Designing an antibody against the C-terminal domain of a tyrosine-tRNA ligase

The surface this antibody covers is made of a short helix, the loop that follows it and several neighboring strands. It offers acidic side chains around the end of the helix, a hydrophobic patch between helix and strands, and lysines on and near the strands. The target is a Bacteroidota protein containing a tyrosine-tRNA ligase SYY-like C-terminal domain, and the binder is an Fv, a pair of heavy and light variable domains.

Target sequence: MNIEERDLLDIFEGVPQFDIAKSDLEPGIQIIDLLAQKSKVFQSNGEARRMLQSNAVSINKLKVTADKVLKLDDLIKGKYILVQKGKKNYFLLKVV

Starting Fv: VH: QVHLQQSGAELMKPGASVKISCKATGYSFTYSKMEWVKQRPGHGLEWLGEIELLEGEIHYNEKFKGKATFTTDTSSNTAYMQLSSLTSEDSAVYYCSRGSSFGPIKYWGQGTSVTVSS VL: DIVMTQATPSIPVTPGESVSISCRSNKSLDLDGGNTRLYWFLQRPGQSPRLLIFRASVRFSGVPDRFSGSGSGTAFTLRISRVEAADVGIYFCLQDLENPATFGAGTKLELK

This is the structural model for those sequences.
């Protein structure tokens, strides 16, 4: 993704956000832990698992499964992860 | 600065077709979602549909399917809407509007008036 | 289609007053995570619409804090405190939860 930061801020303006500690990502984080524990994109691990199994979750526009481990290399511009939960329900994770 | 510049007013005869342009500046066109809205006095605002550039998807309001056709020219950052088989019911101000594929509708063009003679 | 209803077509106001504009939908507009798919726009005379509020309650950049949105589910309110002459125009709510996106019929704010 070869994009100016100004354009990136415009693209993500208005998307619901959660802050994620950089220290949580540095060792790698399981996707269910990221989406249900470190953020509240899902209310429970069970909900997250069911939607991941139904192929209804995308990270940075790529469909992912429950075995995904997210690392710093997965960040958009070293700062962001875009999560899609079903249709039209986008969340932005911002690393702080 | 995000700016949407629409083409000028059109006087048209019934049965003709018209193509309205919407040129975007000041943002990444590829990650845009461009939407078209019709406004007639007494009829409020009507969503005609959208073209989402990242995935290449087009969604028309069923009410206007066959009436409106959306295209884009990414080299010029311009979206187009063609209205076919014009009738007096097509006389309106037409807006393009822009959001990202992920966020809200944020910006609107200045509007293009289309008048179809009776 | 989701029907958006603004029951009040016009509200006369005196500058300095506060006013509330209502919008109802026939279906809940809520998505998980507070992503309520409800917007408010202002169209001043002779101008294109301008975004005021998204996600029912979040002010768009550059919108004065005297504009505030509230509500969830099927019932929403736009509040304007200390109305100014520049606030004259038509206020529309919009849903984009389902295609086609649909607008309310508008509520015109007029000076007395």

Binder positions carry H: for the heavy chain or L: for the light chain, and target residues have no prefix. Numbering runs sequentially along each chain and follows no antibody scheme. None of these binders has been made or assayed, so all structures and binding effects are predictions. Each candidate is built from the best design so far, called the reference, and compared with it.

1. The first candidate changes S to L at position H:101 and D to S at position L:32. In CDR-H3, H:S101 only grazes Y90, while L:D32 in CDR-L1 forms a salt bridge with K85 but sits near the like charge of E47. The pair is predicted to be neutral, and the reference stays. The leucine rests against I11 and the new serine hydrogen bonds to K85 and N89, which may offset the lost salt bridge.

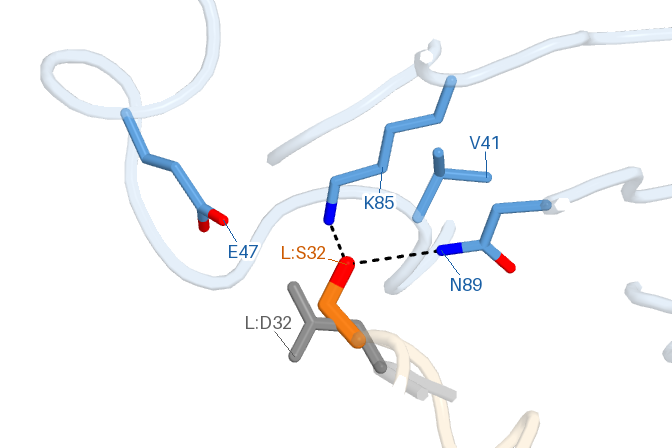
D to S at position L:32, with the old side chain in gray, the new one in orange and target residues V41, E47, K85 and N89 in blue. The close-ups each come from a single predicted structure, whose polar contacts are dashed; a bond that most other predictions lack is treated as absent in the text.

2. Next come F to R at position H:102 and D to Y at position L:96. The CDR-H3 phenylalanine nestles among I11, F12, K61, L82 and Y90, and the backbone of L:D96 in CDR-L3 hydrogen bonds to K88. The candidate ranks worse. It yields no reliable pose, but a charged arginine plausibly suits that mostly hydrophobic patch poorly, and the tyrosine may share the blame.

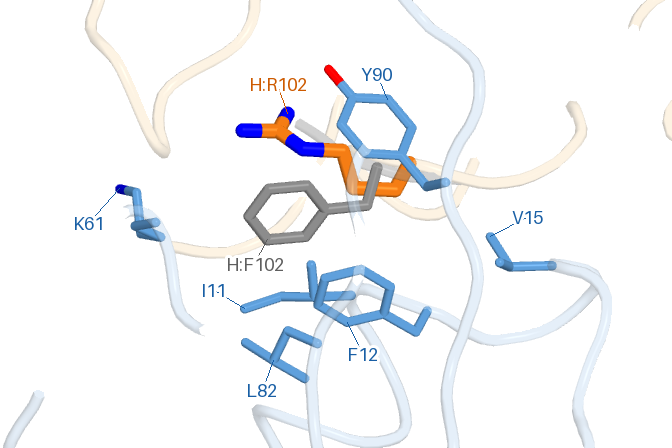
F to R at position H:102, among I11, F12, V15, K61, L82 and Y90.

3. Both replacements here are in CDR-H1: G to D at position H:26, which has no lasting target contact, and Y to F at position H:31, which lies against M1, I3 and I11. Computed binding is essentially unchanged, and neither is kept. The aspartate finds no steady partner, while the phenylalanine touches M1, I11 and K61, suggesting that the tyrosine hydroxyl matters little.

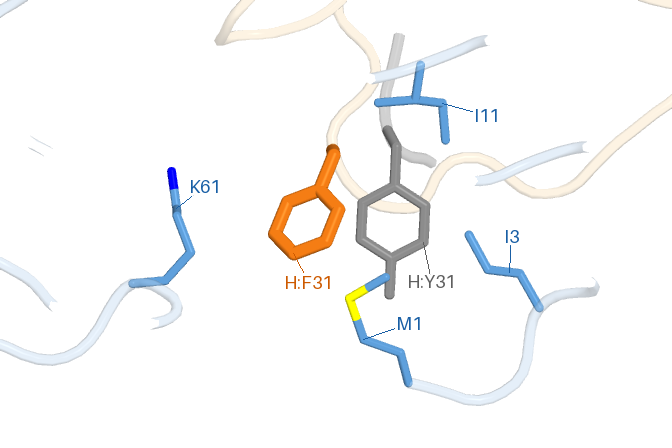
Y to F at position H:31, beside M1, I3, I11 and K61.

4. This candidate combines R to K at position H:98 with D to Y at position L:96. The arginine, at the base of CDR-H3, makes a salt bridge with D10, and the aspartate's backbone bonds to K88. The predicted effect is negative, and no dependable pose emerges. Lysine keeps the charge with less reach, but L:Y96 has now appeared in two losing candidates, so either replacement could be responsible.

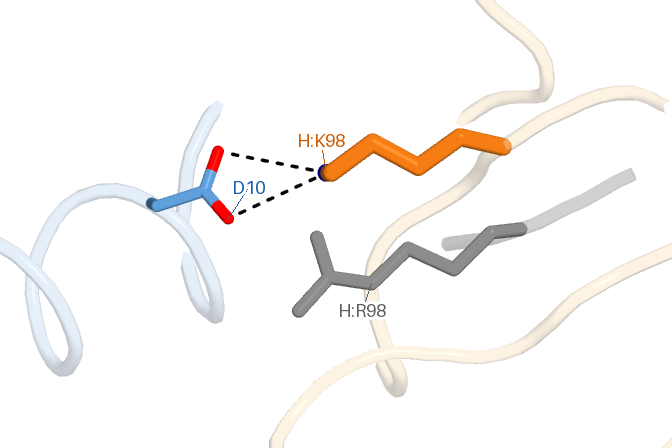
R to K at position H:98, next to D10.

5. The replacements are F to D at position H:102, in the hydrophobic patch, and R to Q at position L:37, a CDR-L1 residue that just brushes K88. Computed binding goes down sharply. The complex cannot be placed with confidence, though burying a carboxylate where the ring sat would probably be costly. The glutamine's share is unknown.

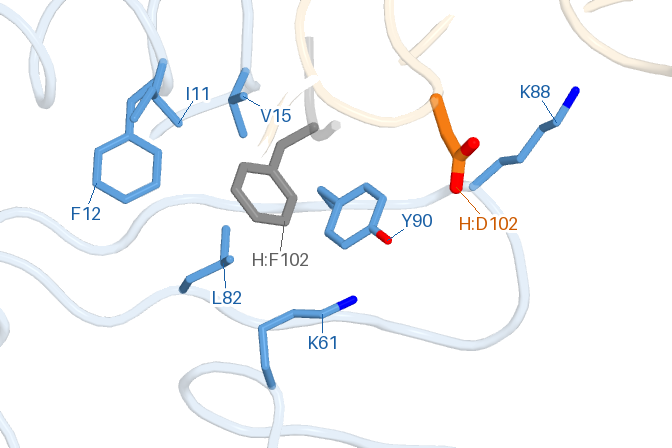
F to D at position H:102, laid onto the reference pose, with I11, F12, L82 and Y90 among the residues drawn.

6. Two neighbors change together, F to I at position H:102 and G to N at position H:103. The ring occupies the hydrophobic patch, and the glycine lightly touches I11, E13 and V15. The modelled interface deteriorates. Isoleucine keeps most of the ring's partners and asparagine bonds to the E13 backbone, but H:R98 loses D10 and H:S100 loses its bond to I11. Giving up a flexible glycine may shift the loop.

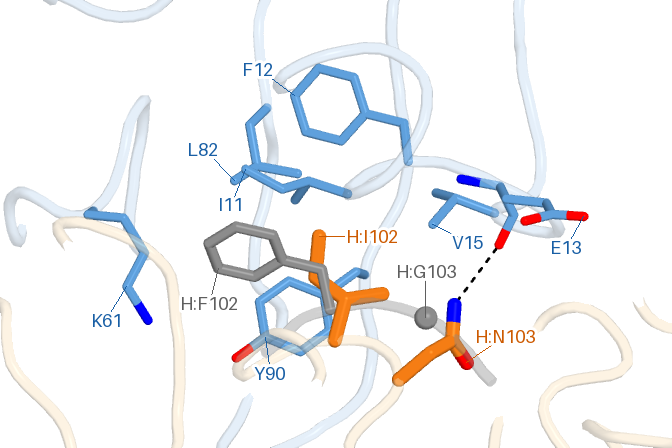
F to I at position H:102 and G to N at position H:103, near I11, F12, E13, V15, L82 and Y90.

7. Here S to P at position H:100 accompanies E to D at position L:98. The serine contacts I11 and hydrogen bonds to its backbone, while the CDR-L3 glutamate hardly reaches K88. The combination is predicted to be deleterious. Proline still touches I11 but cannot donate a hydrogen bond, and the bridge from H:R98 to D10 disappears. Those losses seem the likelier cause, since the aspartate remains marginal to K88.

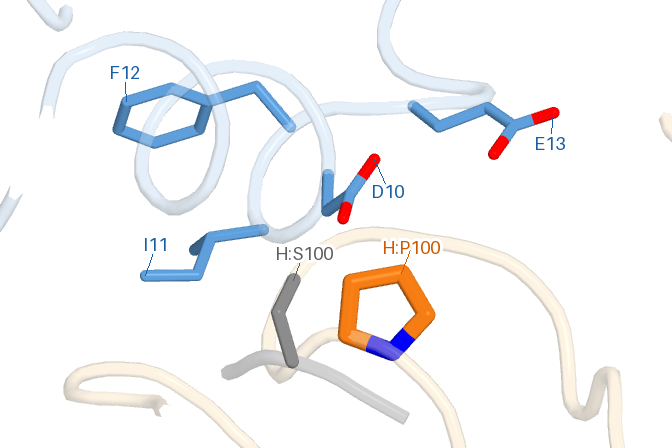
S to P at position H:100, alongside D10, I11, F12 and E13.

8. This candidate carries P to K at position H:104 and N to F at position L:99. The proline lies against G14, and the asparagine hydrogen bonds to K88. It ranks far worse, with no trustworthy pose to explain why. Phenylalanine cannot reproduce that side-chain bond, and lysine may be awkward so close to H:K106.

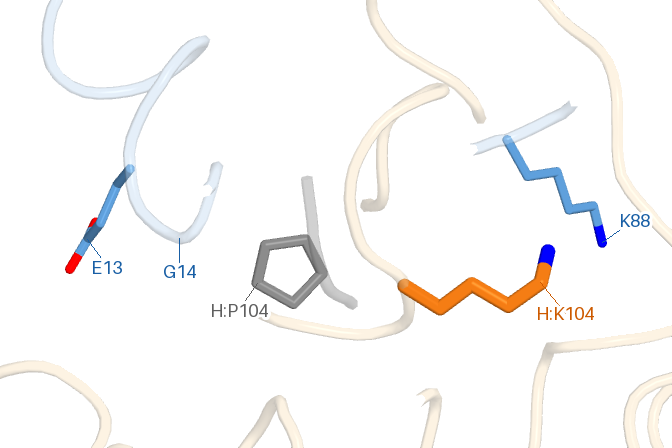
P to K at position H:104, laid onto the reference pose, with E13, G14 and K88.

9. Now R to I at position H:98 joins F to V at position H:102, altering both a salt-bridge partner of D10 and the ring in the hydrophobic patch. The candidate ranks about the same, so the starting design remains the reference. Isoleucine makes no steady contact, and valine reaches only I11 and Y90. The contacts do not explain why so much loss is tolerated.

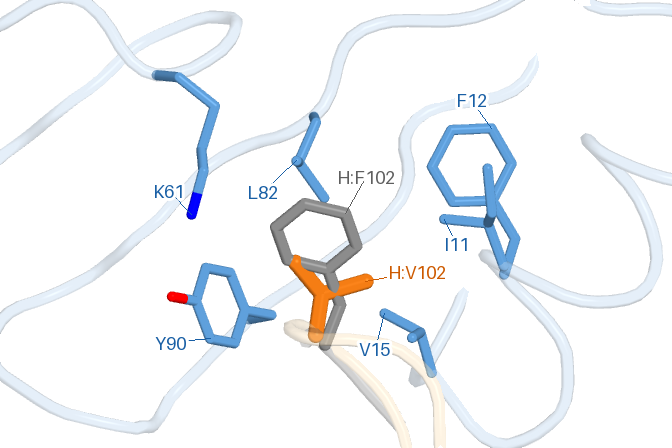
F to V at position H:102, with I11, F12, V15, K61, L82 and Y90.

10. The next pair is Y to M at position H:31 and P to I at position H:104. The tyrosine touches M1, I3 and I11, and the proline meets G14. The modelled interface improves, and this becomes the reference. Methionine contacts I11, isoleucine leans on E13, and H:Y107 gains packing and a hydrogen bond with D10. The binder may settle more comfortably along the helix and loop, though neither replacement can be credited alone.

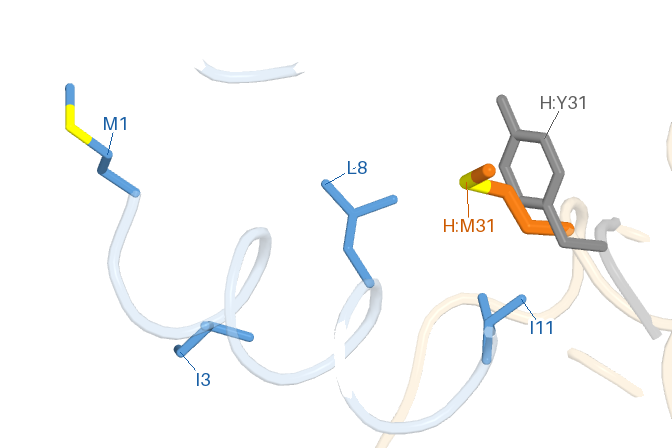
Y to M at position H:31, near M1, I3, L8 and I11.

11. On this background come S to Q at position H:101 and D to S at position L:32. H:S101 skims Y90, while L:D32 now pairs with K85, bonds to N89 through its backbone and packs against N89 and F91. Computed binding goes down. Glutamine only brushes K61 and Y90, and the new serine hydrogen bonds to K85 and N89, probably too little to repay the aspartate's charge and packing.

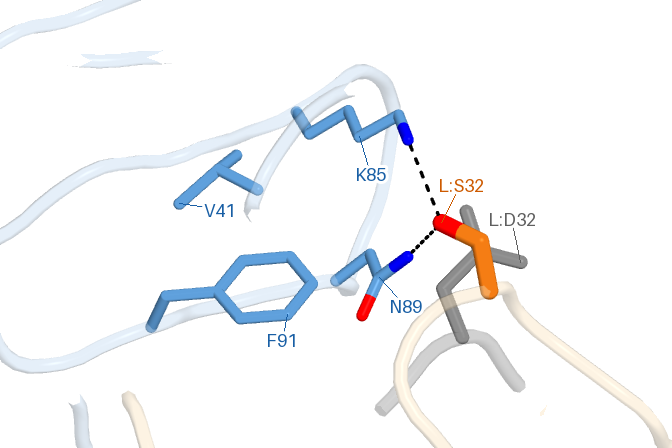
D to S at position L:32, facing V41, K85, N89 and F91.

12. This candidate has F to W at position H:102 and F to A at position L:60. The first ring contacts I11, F12, L82 and Y90, and the second, in CDR-L2, scarcely meets E13. It ranks worse. Tryptophan keeps those partners and adds K61, and alanine stays peripheral, but H:K106 loses its bond to the D10 backbone. The larger ring may nudge CDR-H3 out of place.

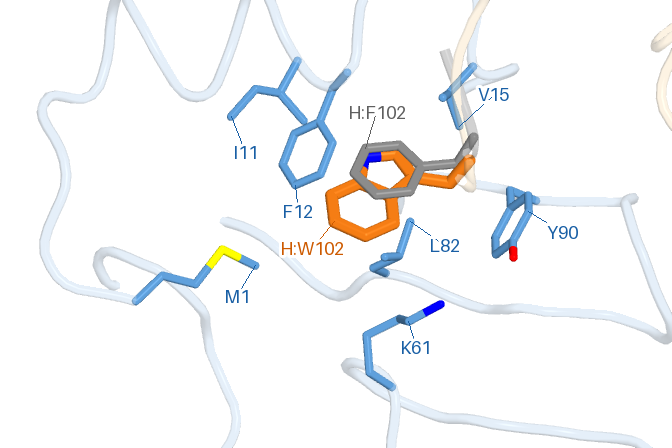
F to W at position H:102, with M1, I11, F12, V15, K61, L82 and Y90.

13. The replacements are Y to F at position H:27, which grazes D7, and L to Y at position L:97, whose backbone hydrogen bonds to K88. The predicted effect is positive, and both pass into the new reference. Phenylalanine has no steady contact and the new tyrosine only skims K88, but neighboring L:E98 gains a salt bridge with that lysine. The benefit may therefore be indirect, through the positioning of CDR-L3.

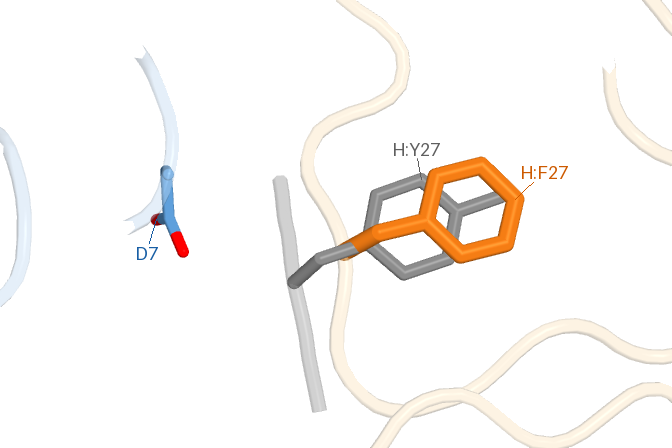
Y to F at position H:27, with D7.

14. Here F to Y at position H:102 comes with D to S at position L:32. The ring touches I11, F12, V15, L82 and Y90, and the aspartate engages K85, N89 and F91. The pair is predicted to be deleterious. Tyrosine adds a hydrogen bond to K61 and serine bonds to K85 and N89, but the salt bridges to K85 and K88 both vanish, which likely outweighs those gains.

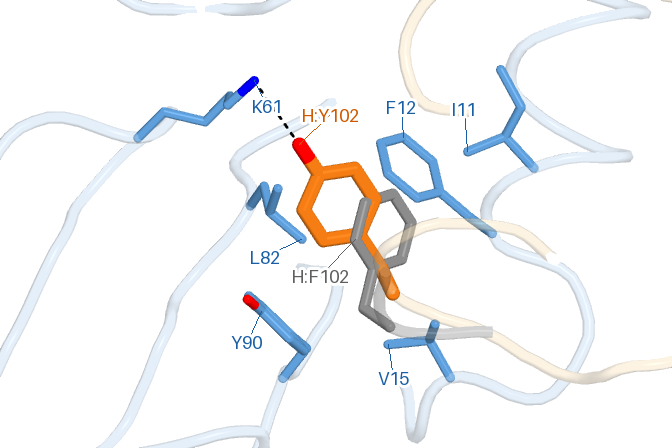
F to Y at position H:102, among I11, F12, V15, K61, L82 and Y90.

15. The first candidate's replacements return: S to L at position H:101, still at the edge of Y90, and D to S at position L:32, which holds K85, N89 and F91. This time computed binding goes down steeply. Leucine merely grazes Y90, without its earlier packing against I11. Serine again bonds to K85 and N89, but the bridges to K85 and K88 go, as does the bond from H:Y107 to D10. The once neutral pair seems to have more to disrupt in this reference.

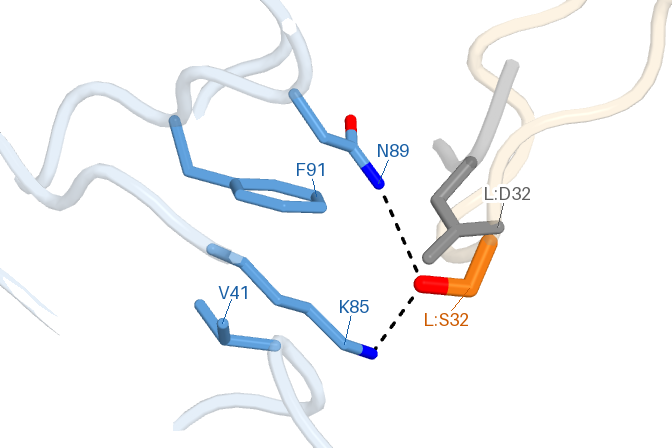
D to S at position L:32, beside V41, K85, N89 and F91.

16. This candidate changes R to Q at position H:98, the partner of D10, and F to L at position H:102, in the hydrophobic patch. The modelled interface deteriorates greatly. Glutamine has no steady contact, leucine keeps the patch except V15, and both the H:Y107 bond to D10 and the L:E98 bridge to K88 are lost. Since candidate 9 tolerates replacements at the same positions, these knock-on losses may be what matters.

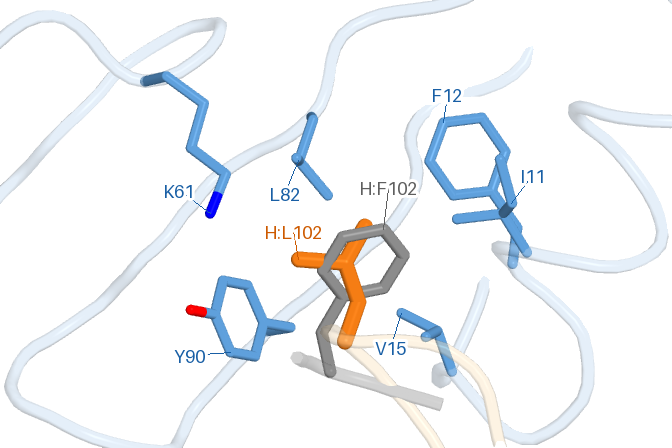
F to L at position H:102, with I11, F12, V15, K61, L82 and Y90.

17. In the light chain, L to I at position L:31 is paired with Y to W at position L:97. The leucine rests against K88, which the tyrosine touches only lightly. The predicted effect is strongly negative. Isoleucine moves to N89 and tryptophan spreads over K87, K88 and N89, while L:D32 loses its packing with N89 and F91 and approaches E47. The added bulk may push that aspartate into a less favorable setting.

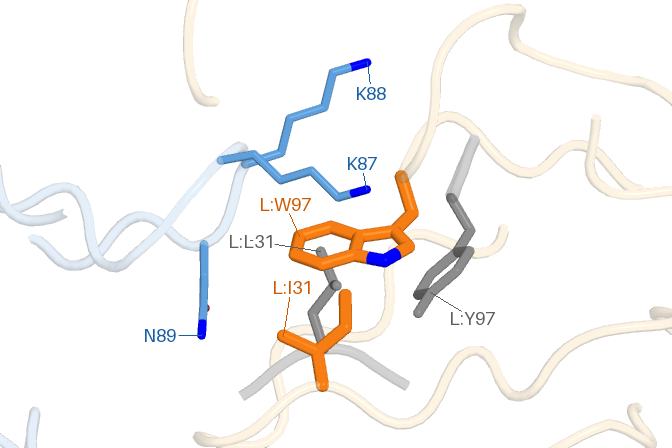
Y to W at position L:97 and L to I at position L:31, near K87, K88 and N89.

The best design is candidate 13. It carries Y to F at position H:27, Y to M at position H:31, P to I at position H:104 and L to Y at position L:97. It ranks far better than the start, and its interface is predicted with moderate confidence.

Final Fv: VH: QVHLQQSGAELMKPGASVKISCKATGFSFTMSKMEWVKQRPGHGLEWLGEIELLEGEIHYNEKFKGKATFTTDTSSNTAYMQLSSLTSEDSAVYYCSRGSSFGIIKYWGQGTSVTVSS VL: DIVMTQATPSIPVTPGESVSISCRSNKSLDLDGGNTRLYWFLQRPGQSPRLLIFRASVRFSGVPDRFSGSGSGTAFTLRISRVEAADVGIYFCLQDYENPATFGAGTKLELK

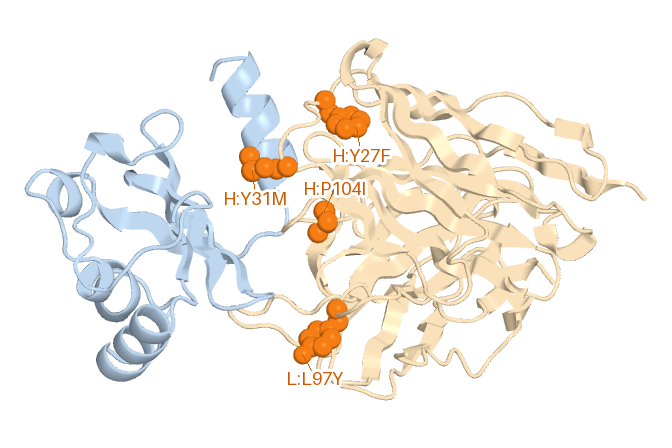
The whole final complex, with the target in pale blue, the binder in pale orange and the side chains that differ from the start as orange spheres.

The predictions favor a hydrophobic center flanked by complementary charges. At the center, phenylalanine at H:102 covers I11, F12, V15, L82 and Y90. No candidate that replaces it ranks better, and only the one with valine holds level. Nearby, the favored combination is methionine at H:31 against I11 and isoleucine at H:104 against E13. On the acidic flank, basic H:R98 and H:K106 pair with D10, H:K106 also reaches E13, and H:Y107 adds a hydrogen bond to D10. On the basic flank, acidic L:D32 and L:E98 pair with K85 and K88.

The predictions argue against charge at H:102, proline at H:100, tyrosine at L:96, tryptophan at L:97, and lysine at H:104 together with phenylalanine at L:99. Serine at L:32 is also disfavored once the aspartate packs against N89 and F91. Because every replacement arrives with a partner, these preferences are inferences. Overall, the models favor preserving both charged flanks over adding local contacts that disturb them.